Q: The target is a lysophospholipid acyltransferase family protein from Gemmatimonadota, paired with a 74-residue minibinder.

Target sequence: MYQRLWAAGQPVVFVLWHGRLLSGTYQQRGNGLVALISQHRDGEYISQVVERWGFDTVRGSSTRGGASALRGLARAVRQGRSVVITPDGPQGPRERMKPGALLVAQMCGAPVIPVATGASRAWWVENRWDRFQIPKPFSRVRVAYGEPLHIPRGTDEAGLQLLAREVEARLGDLMAAVDAGS

Starting binder: QNKELLEFYAILIEFLSKKYPDGKKSKKKWKKYMKEMEEDDDDEDEEKKRKKYEKLAKKFLIKKIPKFMSFLAL

The two are predicted to dock like this:
Amino acid sequence: MYQRLWAAGQPVVFVLWHGRLLSGTYQQRGNGLVALISQHRDGEYISQVVERWGFDTVRGSSTRGGASALRGLARAVRQGRSVVITPDGPQGPRERMKPGALLVAQMCGAPVIPVATGASRAWWVENRWDRFQIPKPFSRVRVAYGEPLHIPRGTDEAGLQLLAREVEARLGDLMAAVDAGS
Amino acid sequence: QNKELLEFYAILIEFLSKKYPDGKKSKKKWKKYMKEMEEDDDDEDEEKKRKKYEKLAKKFLIKKIPKFMSFLAL
């Protein structure tokens, strides 16, 4: 699905749940996606790793003013780059979508693509808010992509809340599909 | 076997081993596992080797990766 959009020169906003970050970065490696990295000093290490995995990065402060981080992602989209966002991050609650990804998509006229990834065999870090999944080294990673969701420019806050509930439902269905294949 | 996932982890392990003091031992054992994977897969001890390296990987990866990855995609 998204490959047709890319072939047409259309960047997209991928969204996936924070707890699936590791399998998600594995699945999307080498595609030149733009990811947001914290300005914390340890963010330099993750930037180097994901660049080796074939991502580009922008640095931003999501905790002090999400608008600055969102503007950085929007700038990347306007420059023709696709971006990846975990809309329940950085602190949850788990699988509750915040509006930032929809705002980036709305500002740029770019579709939102829900993505679920999952490993056939995994360790689960149960005591984290995101129930973080770590694929076992000898597992297979599965992926499911949802249909593109368009965010009209005139959509108000109430409309964005409805769309967020729809994206949450789609992500839930996609995760069930990839987890059942395990 | 998914060699691409193992290669993906090798990059991550390389960086984590430089950042954390216990990473050098884990990097050595990971390299030994990769070598043994390439040499002989038909041994009845394959399950023991898989369990051994999974146990070592679990200790290192579960402890460090979720916090490390949380700086991404905020």

What is the site like?

A: It is largely hydrophobic, with scattered charges. Binder helices 1 and 3 cover target Leu22, Tyr45, Ile46, Val49 and Trp53. Helix 3 also reaches target Trp123 and Arg128, while all three helices touch the target loop bearing Pro137 and Phe138. These structures and binding effects are model predictions, so experiments might disagree.

Q: What does Phe8Met + Phe68Tyr + Ser70Asn + Phe71Gln do to the starting binder, our first reference?

A: This mutant is predicted to bind much worse. Binder Phe68 rests against target Tyr45, Ile46 and Val49, whereas tyrosine finds no lasting contact, perhaps because its hydroxyl suits that patch poorly. Binder positions 8 and 71 lose backbone hydrogen bonds to target Trp53 and Ser38, respectively, while Asn70 still bonds to target Arg128. No single edit can be blamed.

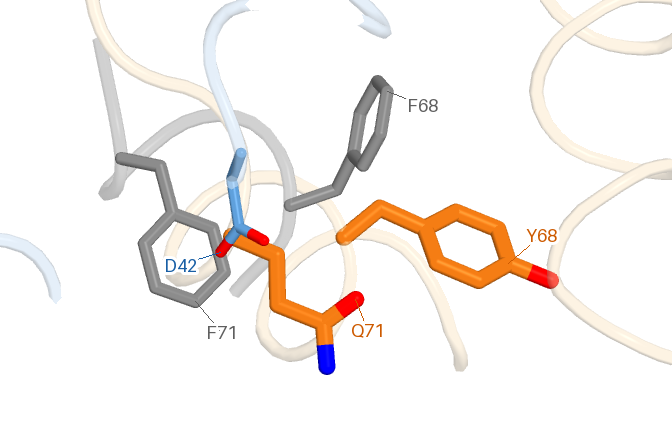
Phe71Gln and Phe68Tyr with target Asp42, the old binder overlaid on the new pose; old side chains are gray, new ones orange and target residues blue. The close-ups each come from a single predicted structure, whose polar contacts are dashed; the description keeps to bonds found in a majority of the models.

Q: And Phe8Leu + Ile62Tyr?

A: Predicted affinity falls. Like methionine, leucine at binder position 8 gives up target Thr25 and the backbone bond to target Trp53. Binder Tyr62 adds contact with target Val125 and a hydrogen bond to the backbone of target Trp124. Either removing the first ring or adding the second could be costly.

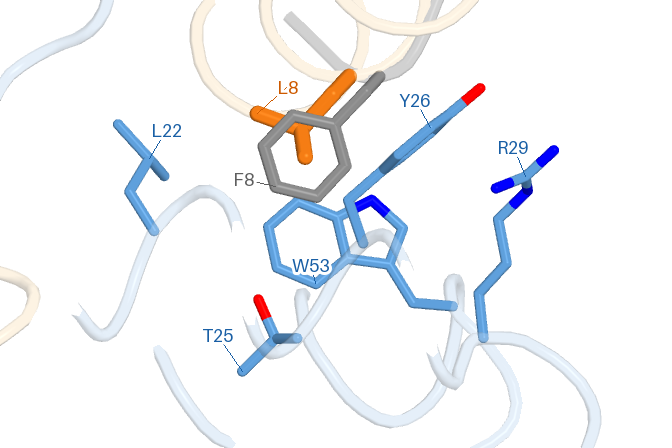
Phe8Leu among target Leu22, Thr25, Tyr26, Arg29 and Trp53.

Q: What about Ser70Asp?

A: Predicted affinity is essentially unchanged. A hydrogen bond to target Arg128 becomes a salt bridge, but the new carboxylate also lies near target Asp130. Attraction and repulsion may cancel, and the reference stays.

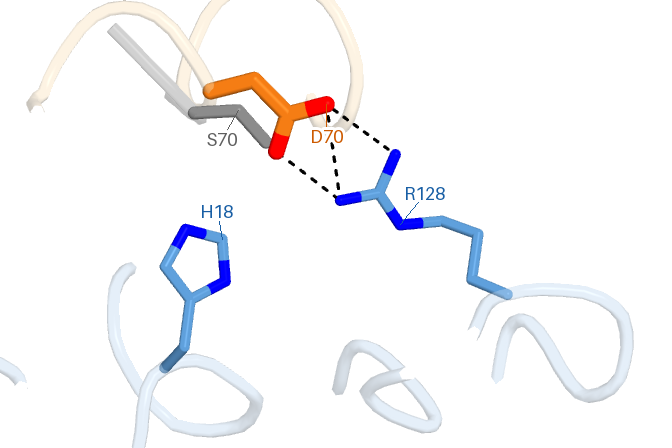
Ser70Asp beside target His18 and Arg128.

Q: How does Gln1Ser + Lys58Glu fare?

A: It is predicted to bind better and becomes the reference. On binder helix 3, Lys58 simply lies against target Trp123; glutamate keeps that contact and adds a hydrogen bond, as a carboxylate can with an indole NH. Binder position 1 leaves target Phe138, while binder Tyr53 settles onto target Pro137 and Phe138. Either edit could account for the gain.

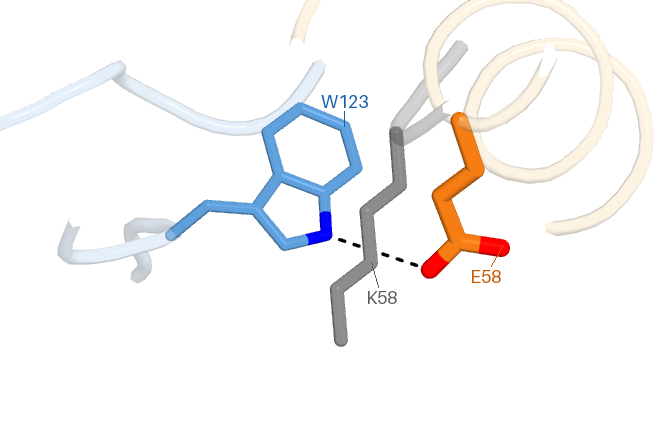
Lys58Glu beside target Trp123.

Q: From there, what does Phe15Leu + Ile62Val + Phe68Leu + Ser70Asp do?

A: Predicted affinity decreases. Binder Leu15 no longer reaches target Arg52, and binder Leu68 retains only target Ile46. Valine preserves the contacts with target Trp123 and Ile134, and aspartate again pairs with target Arg128. Reduced coverage of the target helix is a plausible cause.

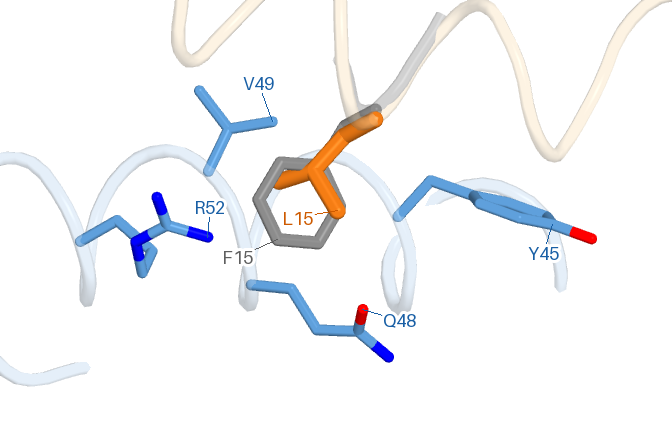
Phe15Leu facing target Tyr45, Gln48, Val49 and Arg52.

Q: And Phe68Leu alone?

A: It is predicted to destabilize the complex severely. Leucine holds target Ile46 but lets go of Tyr45 and Val49, suggesting that it takes a broad, flat ring to span all three. The loss exceeds that of the previous mutant, so the accompanying edits there may have compensated in part.

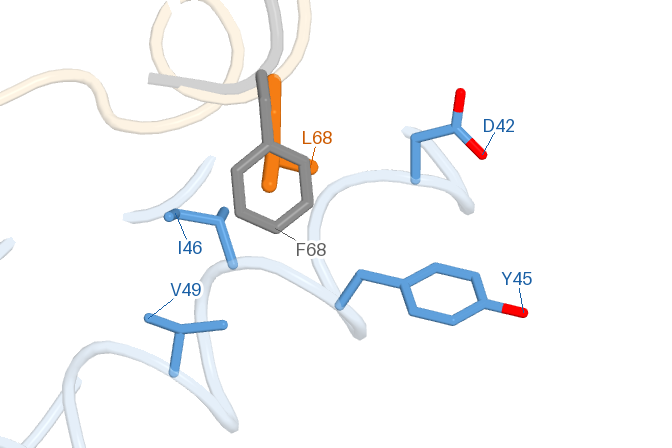
Phe68Leu with target Asp42, Tyr45, Ile46 and Val49.

Q: What happens with Ile62Phe?

A: The mutant is predicted to bind worse. The ring adds target Trp124 and Val125 to the existing partners, Trp123 and Ile134, but binder Glu58 loses its hydrogen bond to target Trp123. Together with the tyrosine mutant, this suggests that aromatic bulk fits poorly here despite touching more surface.

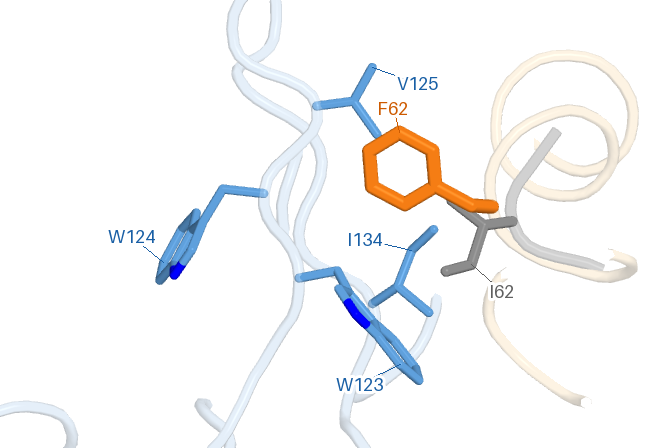
Ile62Phe against target Trp123, Trp124, Val125 and Ile134.

Q: What about Leu72Met, in the binder's tail?

A: Predicted affinity falls. Methionine keeps target Leu21, Ile37 and Val50 and extends to Thr25 and Ala35. Elsewhere, binder Tyr53 loses target Phe138, binder Ile65 loses target Ile134, and binder Glu58 loses its hydrogen bond. The longer, more flexible side chain may shift how helix 3 sits, though the local contacts don't explain the decline.

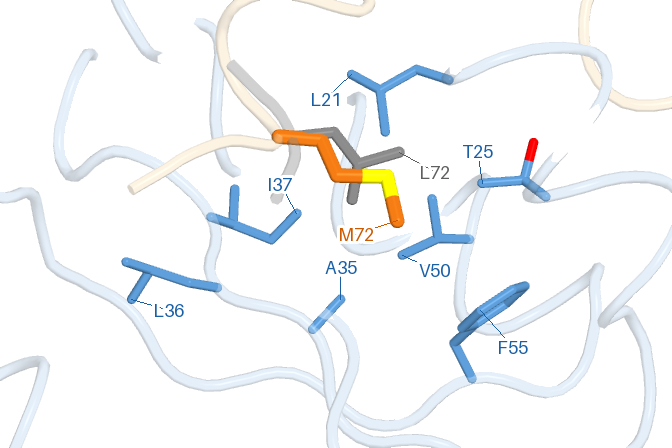
Leu72Met among target Leu21, Thr25, Ala35, Ile37 and Val50.

Q: And Asn2Leu + Ile11Phe + Lys19Glu + Leu72Phe?

A: Predicted affinity falls sharply, and the binder cannot be placed reliably, so its new contacts are unknown. In the reference, binder Lys19 forms a salt bridge with target Asp42, which glutamate would be expected to repel. The new rings might also crowd target Trp53 and Leu21, and binder position 2 becomes nonpolar where it touched target Phe138. The cause remains uncertain.

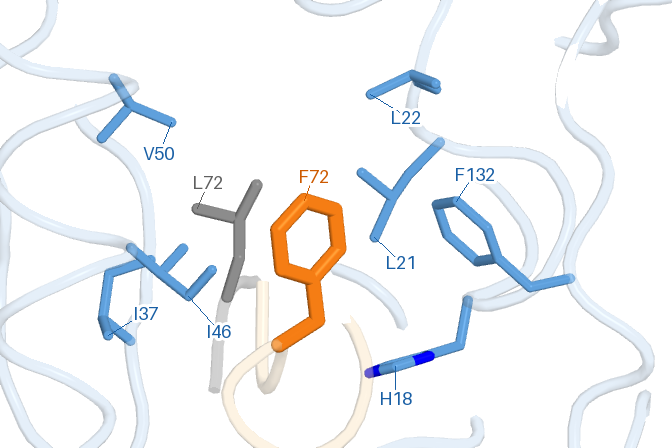
Leu72Phe with target Leu21, Leu22, Ile37, Ile46 and Val50.

Q: How does Ser70Asp behave on the current reference?

A: Predicted affinity again holds steady. Here the serine only grazes target His18, Pro90 and Arg128. Aspartate makes the salt bridge to target Arg128, with nearby Asp130 presumably offsetting it, and the edit is left out.

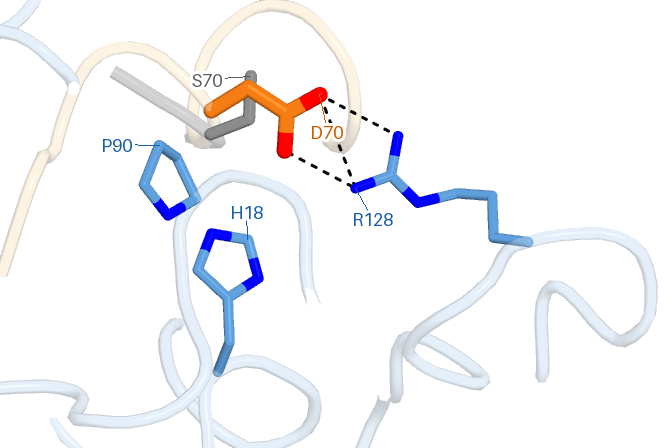
Ser70Asp near target His18, Pro90 and Arg128.

Q: What does Ile11Thr + Phe15Val + Glu46Arg + Lys49Glu give?

A: It is predicted to destabilize the complex. Binder Thr11 keeps target Arg52 and Trp53 and adds Val49, while binder Val15 trades target Gln48 and Arg52 for Tyr45. Both charge-reversed positions lose their light touch on target Phe138, and binder Tyr53 comes off that loop too. Smaller side chains on helix 1 or a looser helix 3 could be responsible.

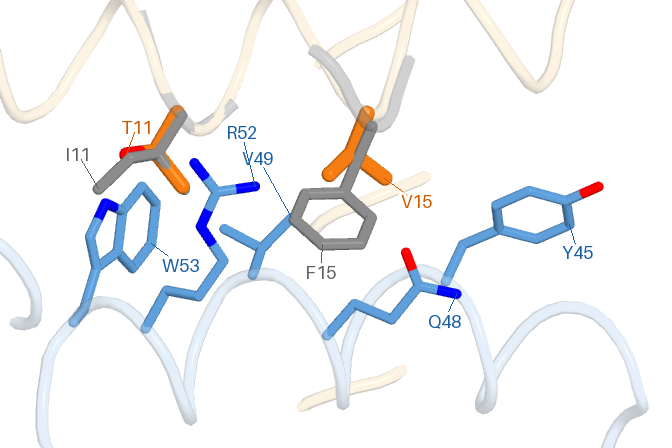
Phe15Val and Ile11Thr facing target Tyr45, Gln48, Val49, Arg52 and Trp53.

Q: What about Met37Asp, on helix 2?

A: Predicted affinity rises, making this the new reference. Methionine leans on target Phe138, whereas aspartate has no persistent target partner. The gain belongs to this edit, but the contacts don't explain it.

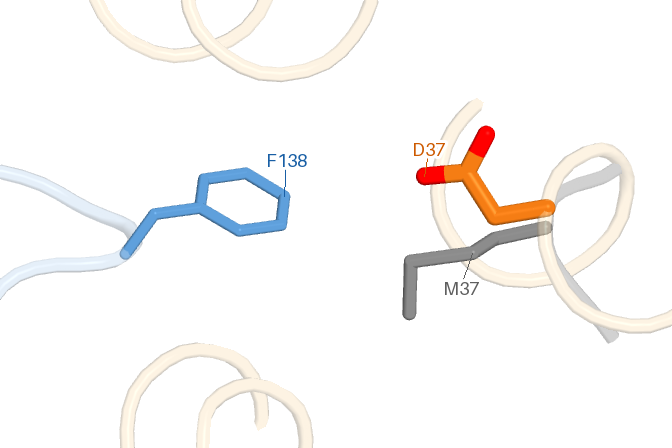
Met37Asp with target Phe138.

Q: And Asn2Glu + Phe15Leu + Met69Phe + Phe71Tyr?

A: It is predicted to bind about as well, so the reference stands. Each position keeps its target partners: Phe138 for binder Glu2, Gln48, Val49 and Arg52 for binder Leu15, and the hydrophobic cluster around Trp53 for binder Phe69. Binder Tyr71 preserves the backbone bond with target Ser38. These positions appear to tolerate such substitutions, at least together.

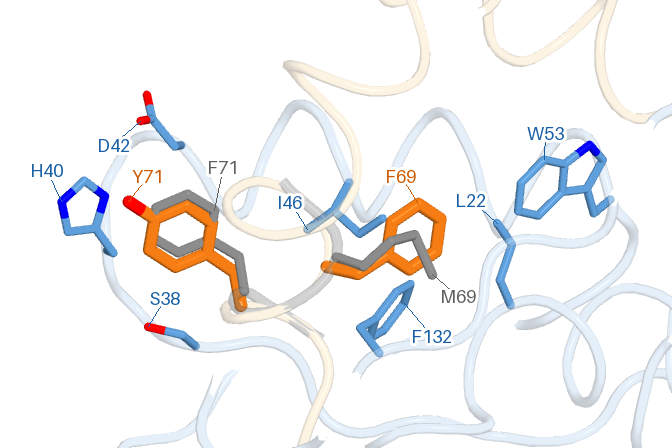
Phe71Tyr and Met69Phe with target Leu22, Ser38, His40, Asp42, Ile46, Trp53 and Phe132.

Q: What if Ser70Asp + Leu72Met are combined?

A: Predicted affinity stays about level, and the pair is not kept. Binder Asp70 hydrogen-bonds to target His18 and pairs with Arg128, still close to Asp130. Binder Met72 adds target Thr25 and Val50. Methionine's earlier penalty is not evident, which could reflect either the aspartate or the changed reference.

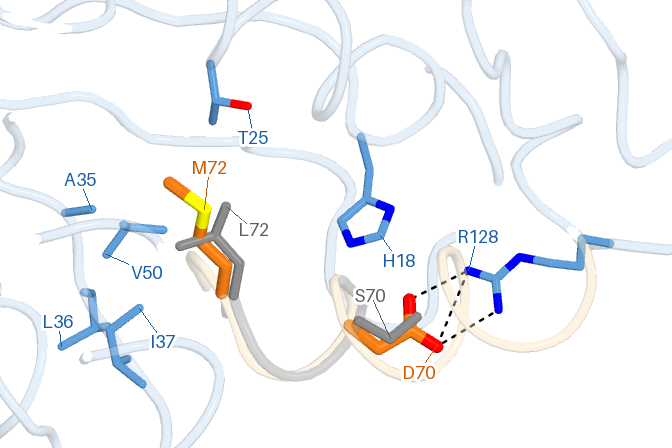
Leu72Met and Ser70Asp with target His18, Thr25, Ile37, Val50 and Arg128.

Q: How about Phe15Ile + Ile62Val + Ser70Asp + Phe71Asp?

A: This mutant is predicted to stabilize the complex and becomes the reference. Binder Asp71 keeps the backbone bond to target Ser38, adds another hydrogen bond to it and touches target Ile46, while leaving His40. A small polar side chain may suit this loop, despite the like charge of target Asp42. Binder Ile15 exchanges target Arg52 for Tyr45, binder Val62 keeps target Trp123 but loses Ile134, and binder Asp70 pairs with target Arg128. Ser70Asp alone is neutral on earlier references, so the other edits probably matter, but their shares are unknown.

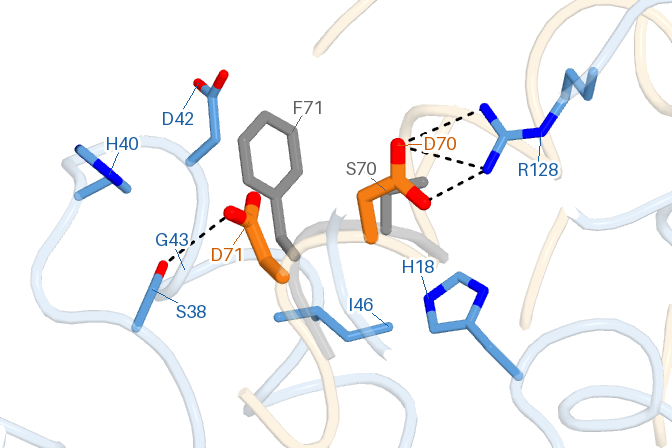
Phe71Asp and Ser70Asp with target His18, Ser38, His40, Asp42, Ile46 and Arg128.

Q: What does Ala57Val do?

A: Predicted affinity is much the same, so alanine stays. Valine remains against target Trp123 and also reaches Pro137, but neighboring binder Glu58 loses its hydrogen bond to target Trp123. The two effects may balance.

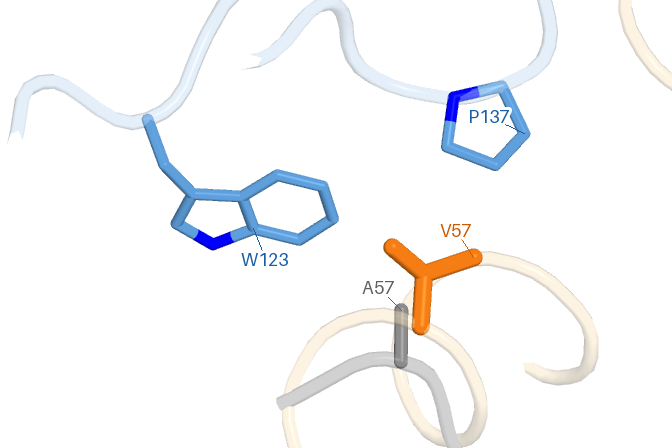
Ala57Val beside target Trp123 and Pro137.

Q: And Leu5Asn + Glu54Asp?

A: Predicted affinity decreases. Binder Asn5 stays against target Tyr26, adds Pro137, and forms backbone-mediated hydrogen bonds with target Tyr26 and Phe138. Binder Asp54 retains the salt bridge to target Arg121 and contact with Trp123, while binder Glu4 slips off target Tyr26. The new bonds may not repay the cost of stripping water from an amide, or the shorter acid may fit less well.

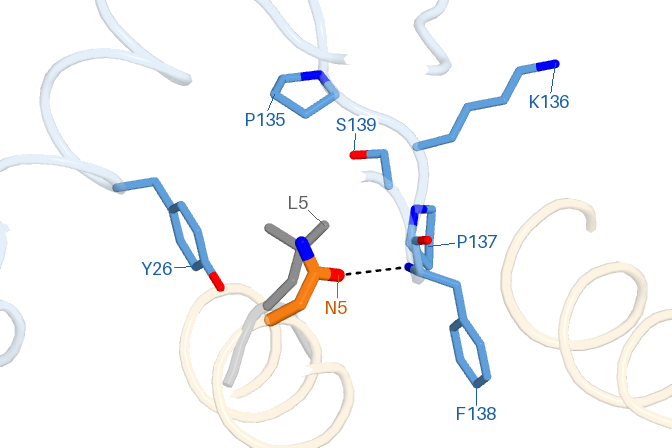
Leu5Asn with target Tyr26 and target residues Pro135 through Ser139.

Q: Which design comes out best overall?

A: The one carrying Gln1Ser + Phe15Ile + Met37Asp + Lys58Glu + Ile62Val + Ser70Asp + Phe71Asp. It is predicted to bind far better than the start, with a confidently modelled interface.

Final binder: SNKELLEFYAILIEILSKKYPDGKKSKKKWKKYMKEDEEDDDDEDEEKKRKKYEKLAEKFLVKKIPKFMDDLAL

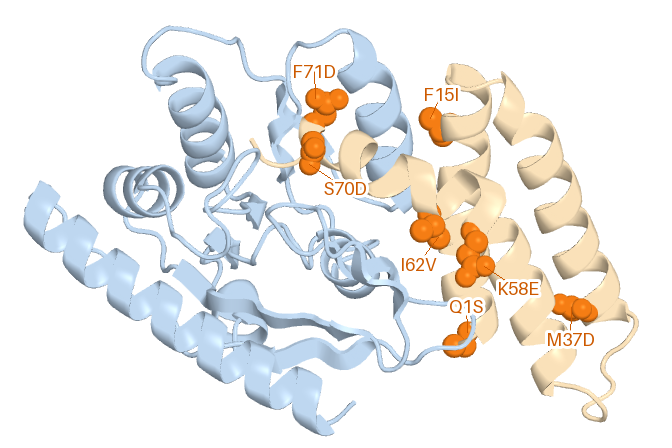
The whole final complex, with the target pale blue, the binder pale orange and side chains that differ from the start as orange spheres.

Q: So what does this target want from a binder?

A: The predictions favor a hydrophobic center, most clearly phenylalanine at binder position 68, spanning target Tyr45, Ile46 and Val49. They also support keeping binder Phe8 against target Trp53 and binder Leu5 against target Tyr26, although those change only alongside other edits. Aliphatic side chains serve at binder positions 15, 62 and 72: isoleucine, valine and leucine in the best design.

Around that center, the favored design pairs binder Glu58 with target Trp123 and binder Asp71 with target Ser38, and retains salt bridges from binder Lys19 to target Asp42 and binder Glu54 to target Arg121. Aspartate is preferred to methionine at binder position 37, while position 70 accepts serine or aspartate.

The predictions argue against shrinking binder Phe68 or placing a ring at position 62, and more tentatively against tyrosine at 68 or a negative charge at 19. They also caution against pursuing extra contacts alone, since several larger side chains touch more of the target without raising predicted affinity.